Our target was a DUF4314 domain-containing protein: MNKLLSCRYNMDTNRVEARFADGSAVAIDCVAIEDEYGSTPAQRAELDWLLCNRPLEYAQLVLGGEMEHYLSLGCDHGRLED

The starting binder was this nanobody, numbered sequentially along its chain: QLQLVESGGGLVQPGGSLRLSCEASGFTVSNYFMGWYRQAPGKQRELVAYITKSGIIAYADSVKGRFTISRDNAKNTVYLQMNSLRPEDTAIYYCAKIVFSNYSLLVDYWGKGTPVTVSS

The structures and effects I describe came from a prediction model, and real binding may differ.

The first step made three binder mutations: T52N, S104D and V107Y. As long as they were included, the binder was predicted to underperform the parent sequence, meaning the best design so far. T52 had grazed target L63, S104 had rested on target M1, and V107 had lacked a steady partner. The variant could not be placed reliably, so no contacts explained the loss.

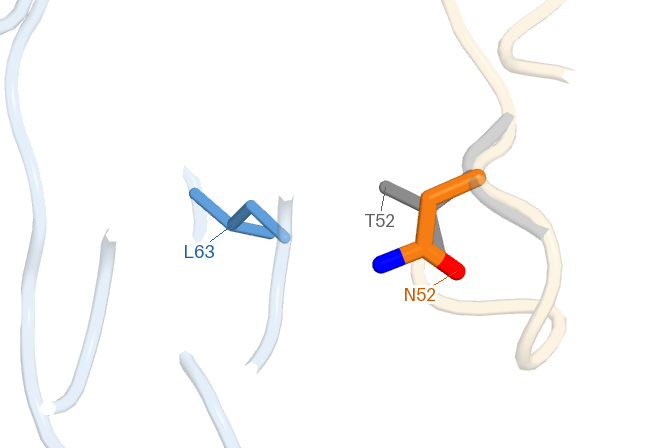
Here T52N is overlaid on the earlier pose, with the old side chain gray, the new one orange and target L63 blue. The close-ups each come from a single predicted structure, whose polar contacts are dashed; the text counts only contacts that most of the models share.

Once Y103W, S104N and L105I were introduced, modelled binding was looser. Y103 and L105 had made backbone hydrogen bonds to target L4 and N2. No dependable pose emerged, but a larger ring or a branch nearer the backbone might have disturbed that pairing.

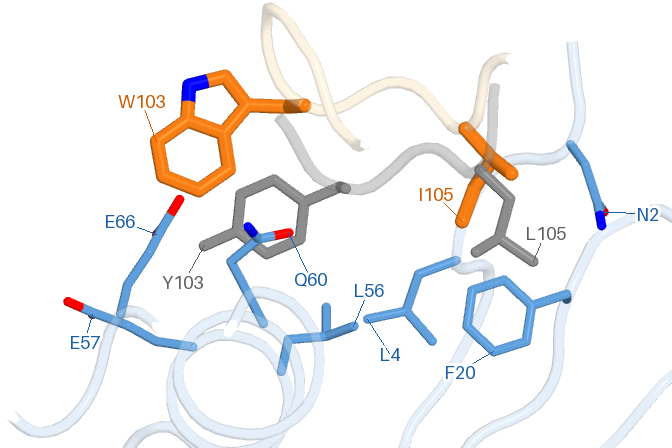
Y103W and L105I are overlaid on the earlier pose beside target N2, L4 and F20.

The computed binding call for A58L, F100Y and N102G was a loss. F100 had nestled against target F20, Q60, L63 and G64. An added hydroxyl may have suited this largely greasy patch poorly, though the new arrangement was uncertain.

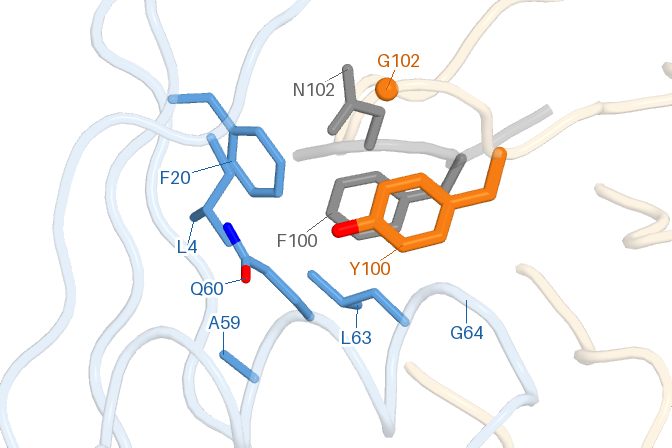
F100Y and N102G appear with target F20, Q60 and L63.

With F100H, S104L and L106F included, the binder was expected to trail the parent sequence. Its contacts were unresolved. Again a more polar ring had replaced F100, although extra bulk near target M1 could also have mattered.

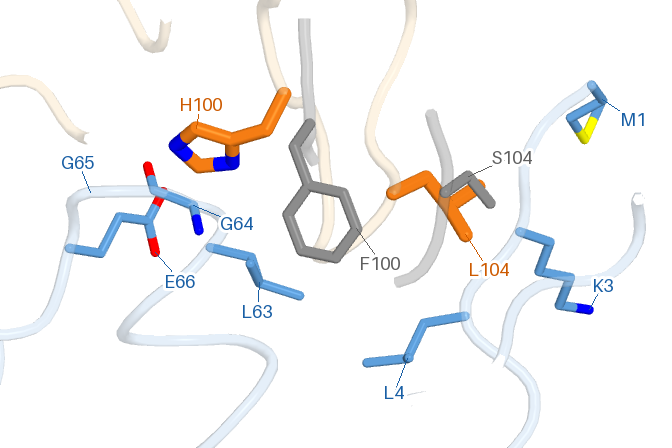
F100H and S104L appear with target M1, L4 and L63.

Once I57M, F100T and L105T went in, predicted binding weakened, with no trustworthy pose. F100 and L105 had both leaned on target F20, and small, polar threonines probably covered that ring less well.

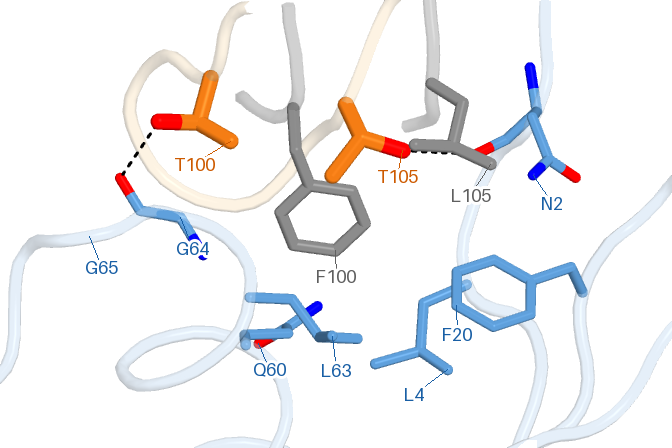
Here are F100T and L105T with target N2, F20 and L63.

For T52N, N102G and S104D, the predicted call was a large gain, and this became the parent sequence. Where T52 had only brushed target L63, N52 hydrogen-bonded to the target's V62 backbone. G102 turned a glancing contact with target Q60 into a backbone hydrogen bond, while binder Y103 lost its own bond there. D104 exchanged contact with target M1 for a salt bridge to target K3. T52N and S104D had also appeared in our first step, so their value seemed to depend on their companions.

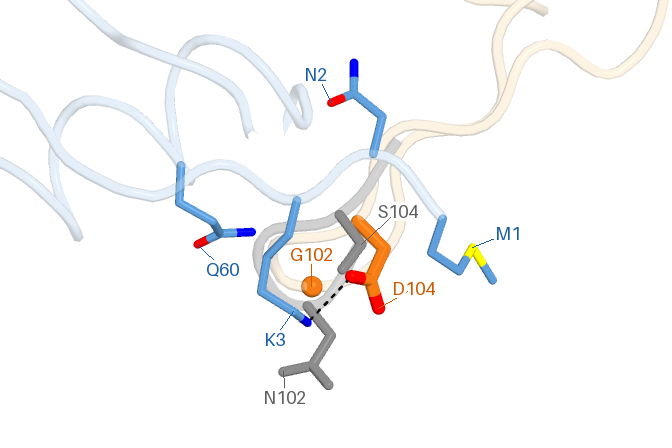
S104D and N102G appear with target K3 and Q60.

As long as it carried S54G, A58M and V107Y, the binder was predicted to fall far below this new parent sequence. Of the old residues, only A58 had made firm contact, with target V26. The variant had no settled placement, leaving the cause open.

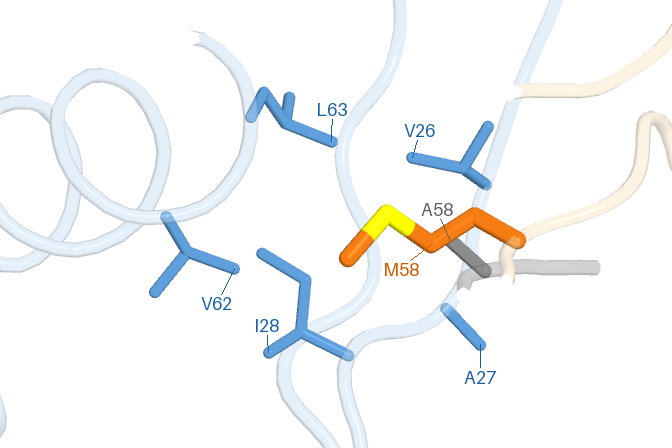
A58M appears with target V26, I28 and L63.

Once Y50M, F100R and D104Q were introduced, modelled binding was far looser, and the pose unclear. The mutations removed Y50's hydrogen-bond donor to the target's L63 backbone, put a charge at the hydrophobic F100 site, and neutralized the partner of target K3. Any of these could have hurt.

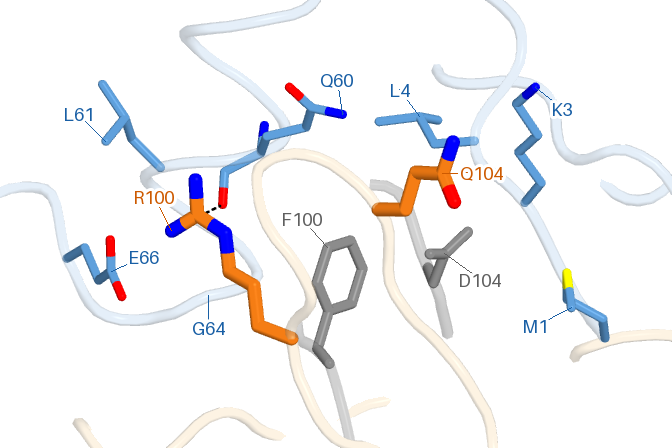
F100R and D104Q appear with target K3, L4 and G64.

The computed call for V29L and F33N was a large gain, and both were kept. Position 29 had no steady target contact before or after, and N33 lay against target G64 as F33 had. Nearby, binder N52 and K53 settled against target G65, and K53 formed a salt bridge with target E66. Perhaps the smaller residue 33 let that loop approach, but neither mutation was tested alone.

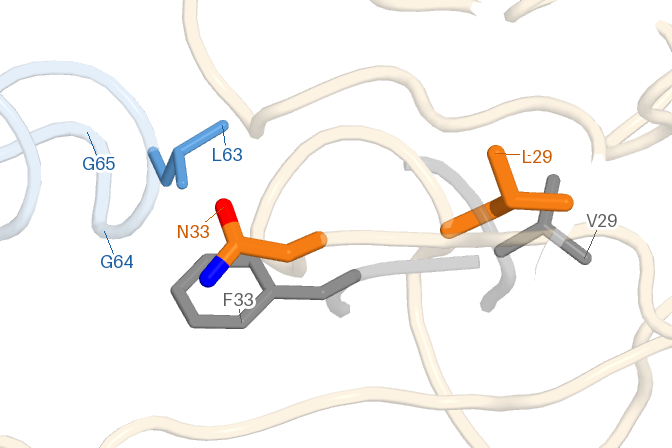
Here are F33N and V29L with target L63, G64 and G65.

The next step repeated S54G, A58M and V107Y. With them included, the binder was now expected to track the parent sequence closely, and they were not kept. M58 reached beyond target V26 and I28 to A27, V62 and L63, and Y107 hydrogen-bonded to target N2. Possibly offsetting this, S54's hydrogen bond to target Y37 vanished, and binder F100 left target F20. The same mutations had fared very differently on another background.

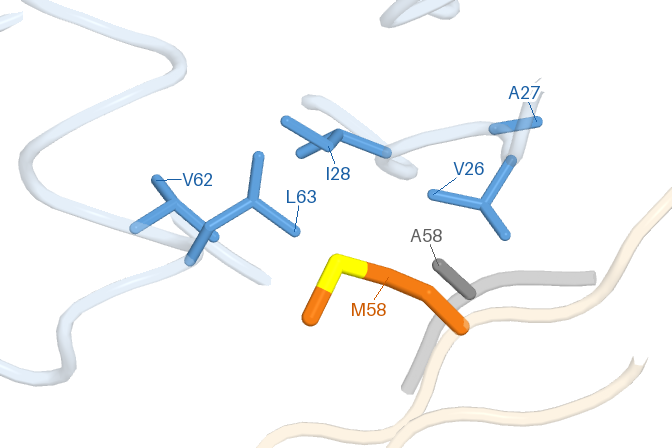
A58M appears with target V26, A27, I28, V62 and L63.

Once A58P and Y103L were in place, predicted binding was looser. L103 preserved the backbone bond to target L4 but lost the tyrosine's contacts with target L56 and E57. P58 traded target I28 for L63, and binder D61 lost a salt bridge to target R15. Either leucine's shorter reach or proline's rigidity could have been responsible.

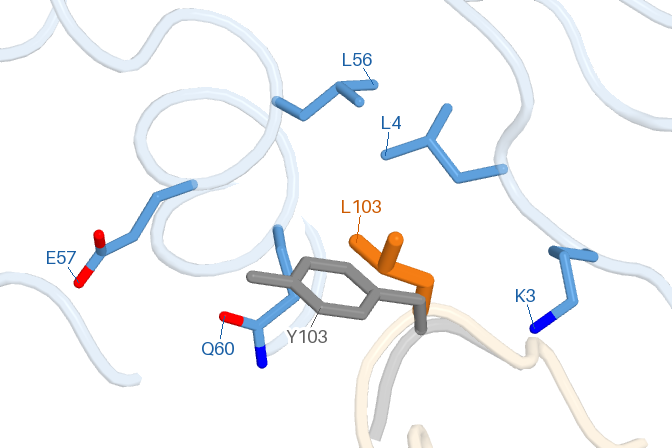
Y103L appears with target L4, L56, E57 and Q60.

The predicted call for A58M and V107Y was essentially no change, so the parent sequence stayed. M58 again spread across the hydrophobic surface and Y107 engaged target N2, while binder F100 lost target F20 and binder D104 lost its salt bridge. Retaining S54 had thus made little difference.

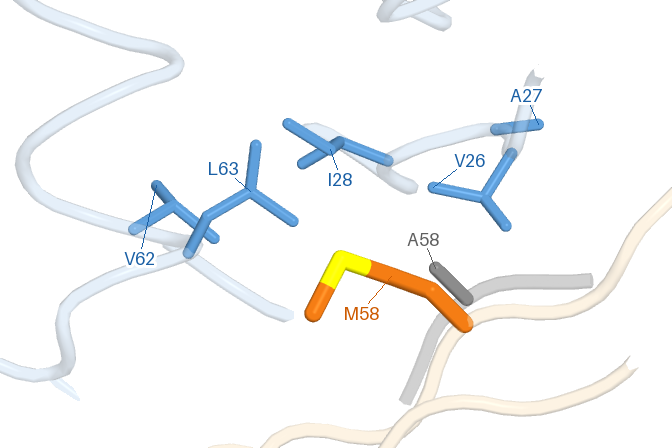
Here is A58M with target V26, I28 and V62.

With Y32D, D104E and V107Y included, the binder was predicted to outbind the parent sequence, and replaced it. Position 32 still had no steady partner. E104 stayed against target M1 but gave up the salt bridge to K3, suggesting that bridge was dispensable. Y107 reached target N2 with packing and a hydrogen bond that valine had not offered, and binder L105 closed against target N2 and K3. This fuller hold on the target's N-terminus may have helped, though no mutation was isolated.

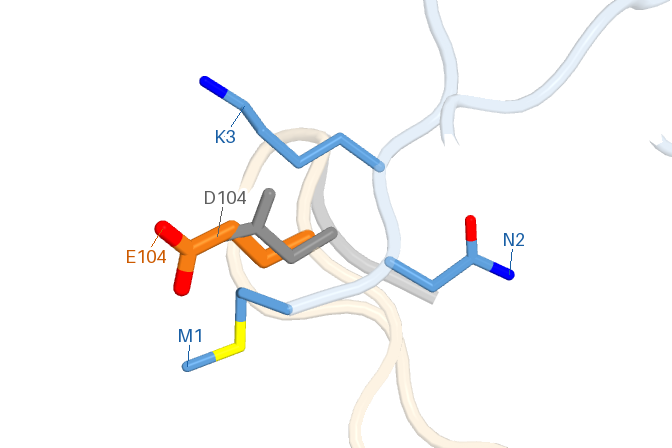
D104E appears with target M1, N2 and K3.

Once N33F, S54W and Y59F went in, computed binding was much weaker, without a reliable pose. N33 had by then hydrogen-bonded to the target's G64 backbone, which a phenylalanine side chain could not do. Tryptophan may also have crowded target E36, where S54 had rested. Y59 had bonded to target A27 through its backbone.

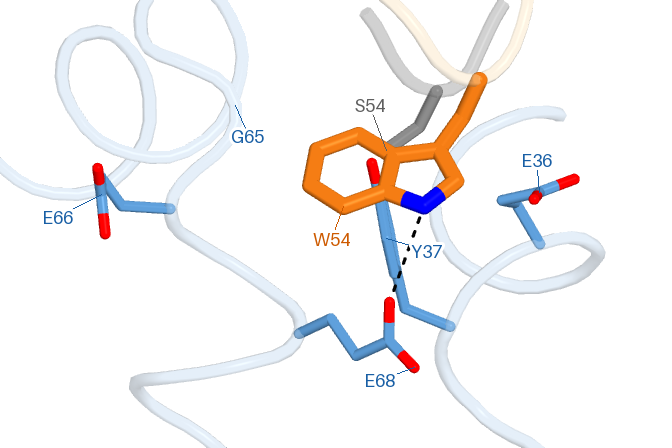
S54W appears with target E36, Y37 and E66.

The modelled call for A58I, F100H and G102K was a large loss. I58 added target L63, but H100 gave up target L4 and L63 while bonding to the target's Q60 backbone, and K102 lost glycine's hydrogen bond to Q60. The binder shifted, and its N33 left target G64. The new polar bond apparently could not repay the lost fit.

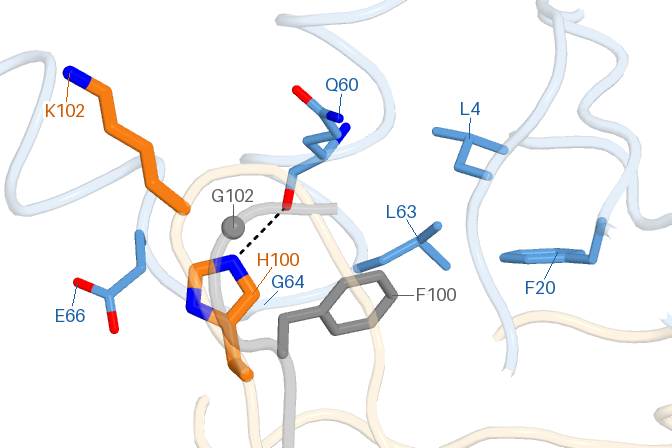
F100H and G102K appear with target L4, Q60, L63 and G64.

As long as I57E, Y103G and L105I were present, the binder was expected to underperform the parent sequence. Position 57 remained peripheral, and I105 kept leucine's contacts. G103 still bonded to target L4 but had no side chain for target L56, E57 and Q60, and binder G102 lost its hydrogen bond. The missing ring seemed the likeliest cause.

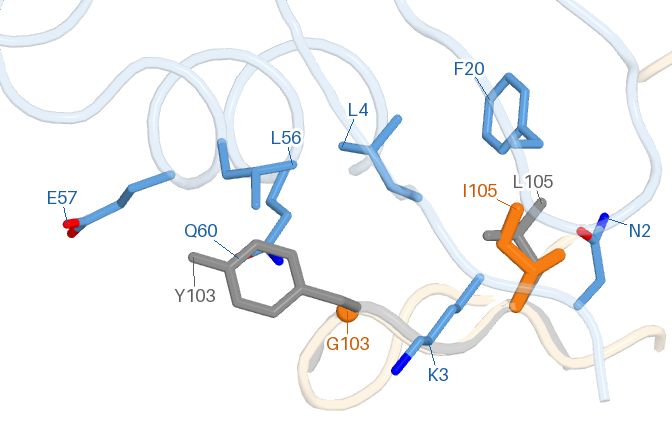
L105I and Y103G appear with target N2, L4, L56 and Q60.

Once Y50L and N52R were introduced, predicted binding was far looser. Y50 had hydrogen-bonded to the target's L63 backbone, and N52 to its Y37 and its V62 backbone. The new contacts could not be trusted, but leucine lacked the hydroxyl, and arginine was probably too long for asparagine's niche.

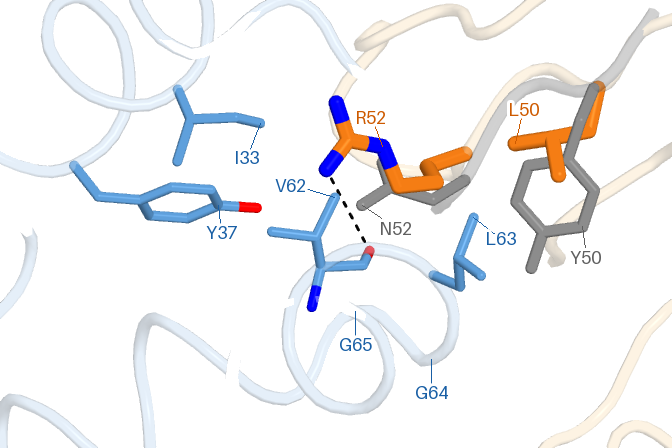
N52R and Y50L appear with target Y37, V62 and L63.

For I56F and Y103W, the computed call was a large loss. W103 kept tyrosine's partners, whereas position 56 moved from target E36 and Y37 to I28, I33 and V62. Binder N33 and N52 lost their hydrogen bonds to target G64 and Y37. Added bulk at either site may have displaced them.

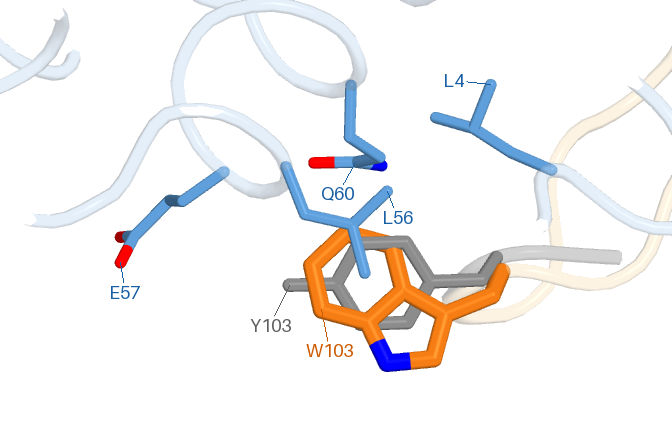
Y103W appears with target L4, L56, E57 and Q60.

With Y59V and L106E included, the binder was predicted to roughly match the parent sequence, which was retained. V59 kept the backbone bond to target A27, which evidently needed no ring, and E106 gave up only a faint touch on target M1.

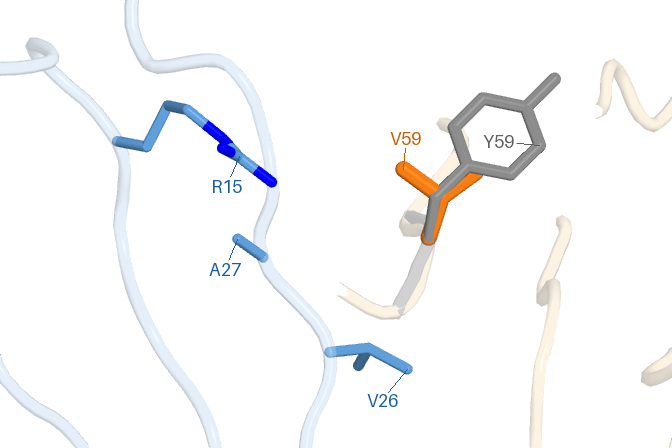
Y59V appears with target R15, V26 and A27.

The best design overall, predicted to bind far better than the start, carried V29L, Y32D, F33N, T52N, N102G, S104E and V107Y: QLQLVESGGGLVQPGGSLRLSCEASGFTLSNDNMGWYRQAPGKQRELVAYINKSGIIAYADSVKGRFTISRDNAKNTVYLQMNSLRPEDTAIYYCAKIVFSGYELLYDYWGKGTPVTVSS

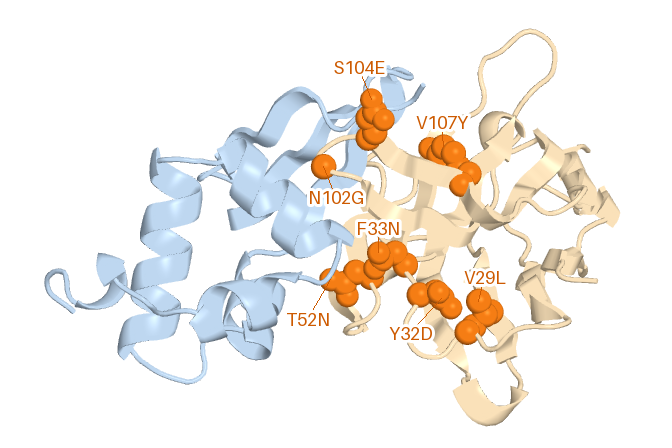
The whole complex shows the target in pale blue, the binder in pale orange and the mutated side chains as orange spheres.

So what did this target want? Bearing in mind that mutations came in groups, the predictions favored hydrogen bonds from binder N33, Y50 and N52 to the target's backbone at V62 to G64, flanked by binder K53 pairing with target E66 and binder I56 resting on target E36 and Y37.

In CDR3, they favored a hydrophobic F100 against target L4 and L63, a small G102 beside target Q60, and Y103 across target L56, E57 and Q60. Backbone bonds from binder 103 and 105, joined by Y107, held the target's N-terminus, while L105 covered target F20. An acidic residue at 104 accompanied gains, even without a salt bridge.

The predictions gave no reward for enlarging binder position 58, and tolerated change at 59 and 106. They disfavored designs with polar residues at 100, replacements for Y50 or Y103, or bulky side chains at 33, 52, 54 and 56.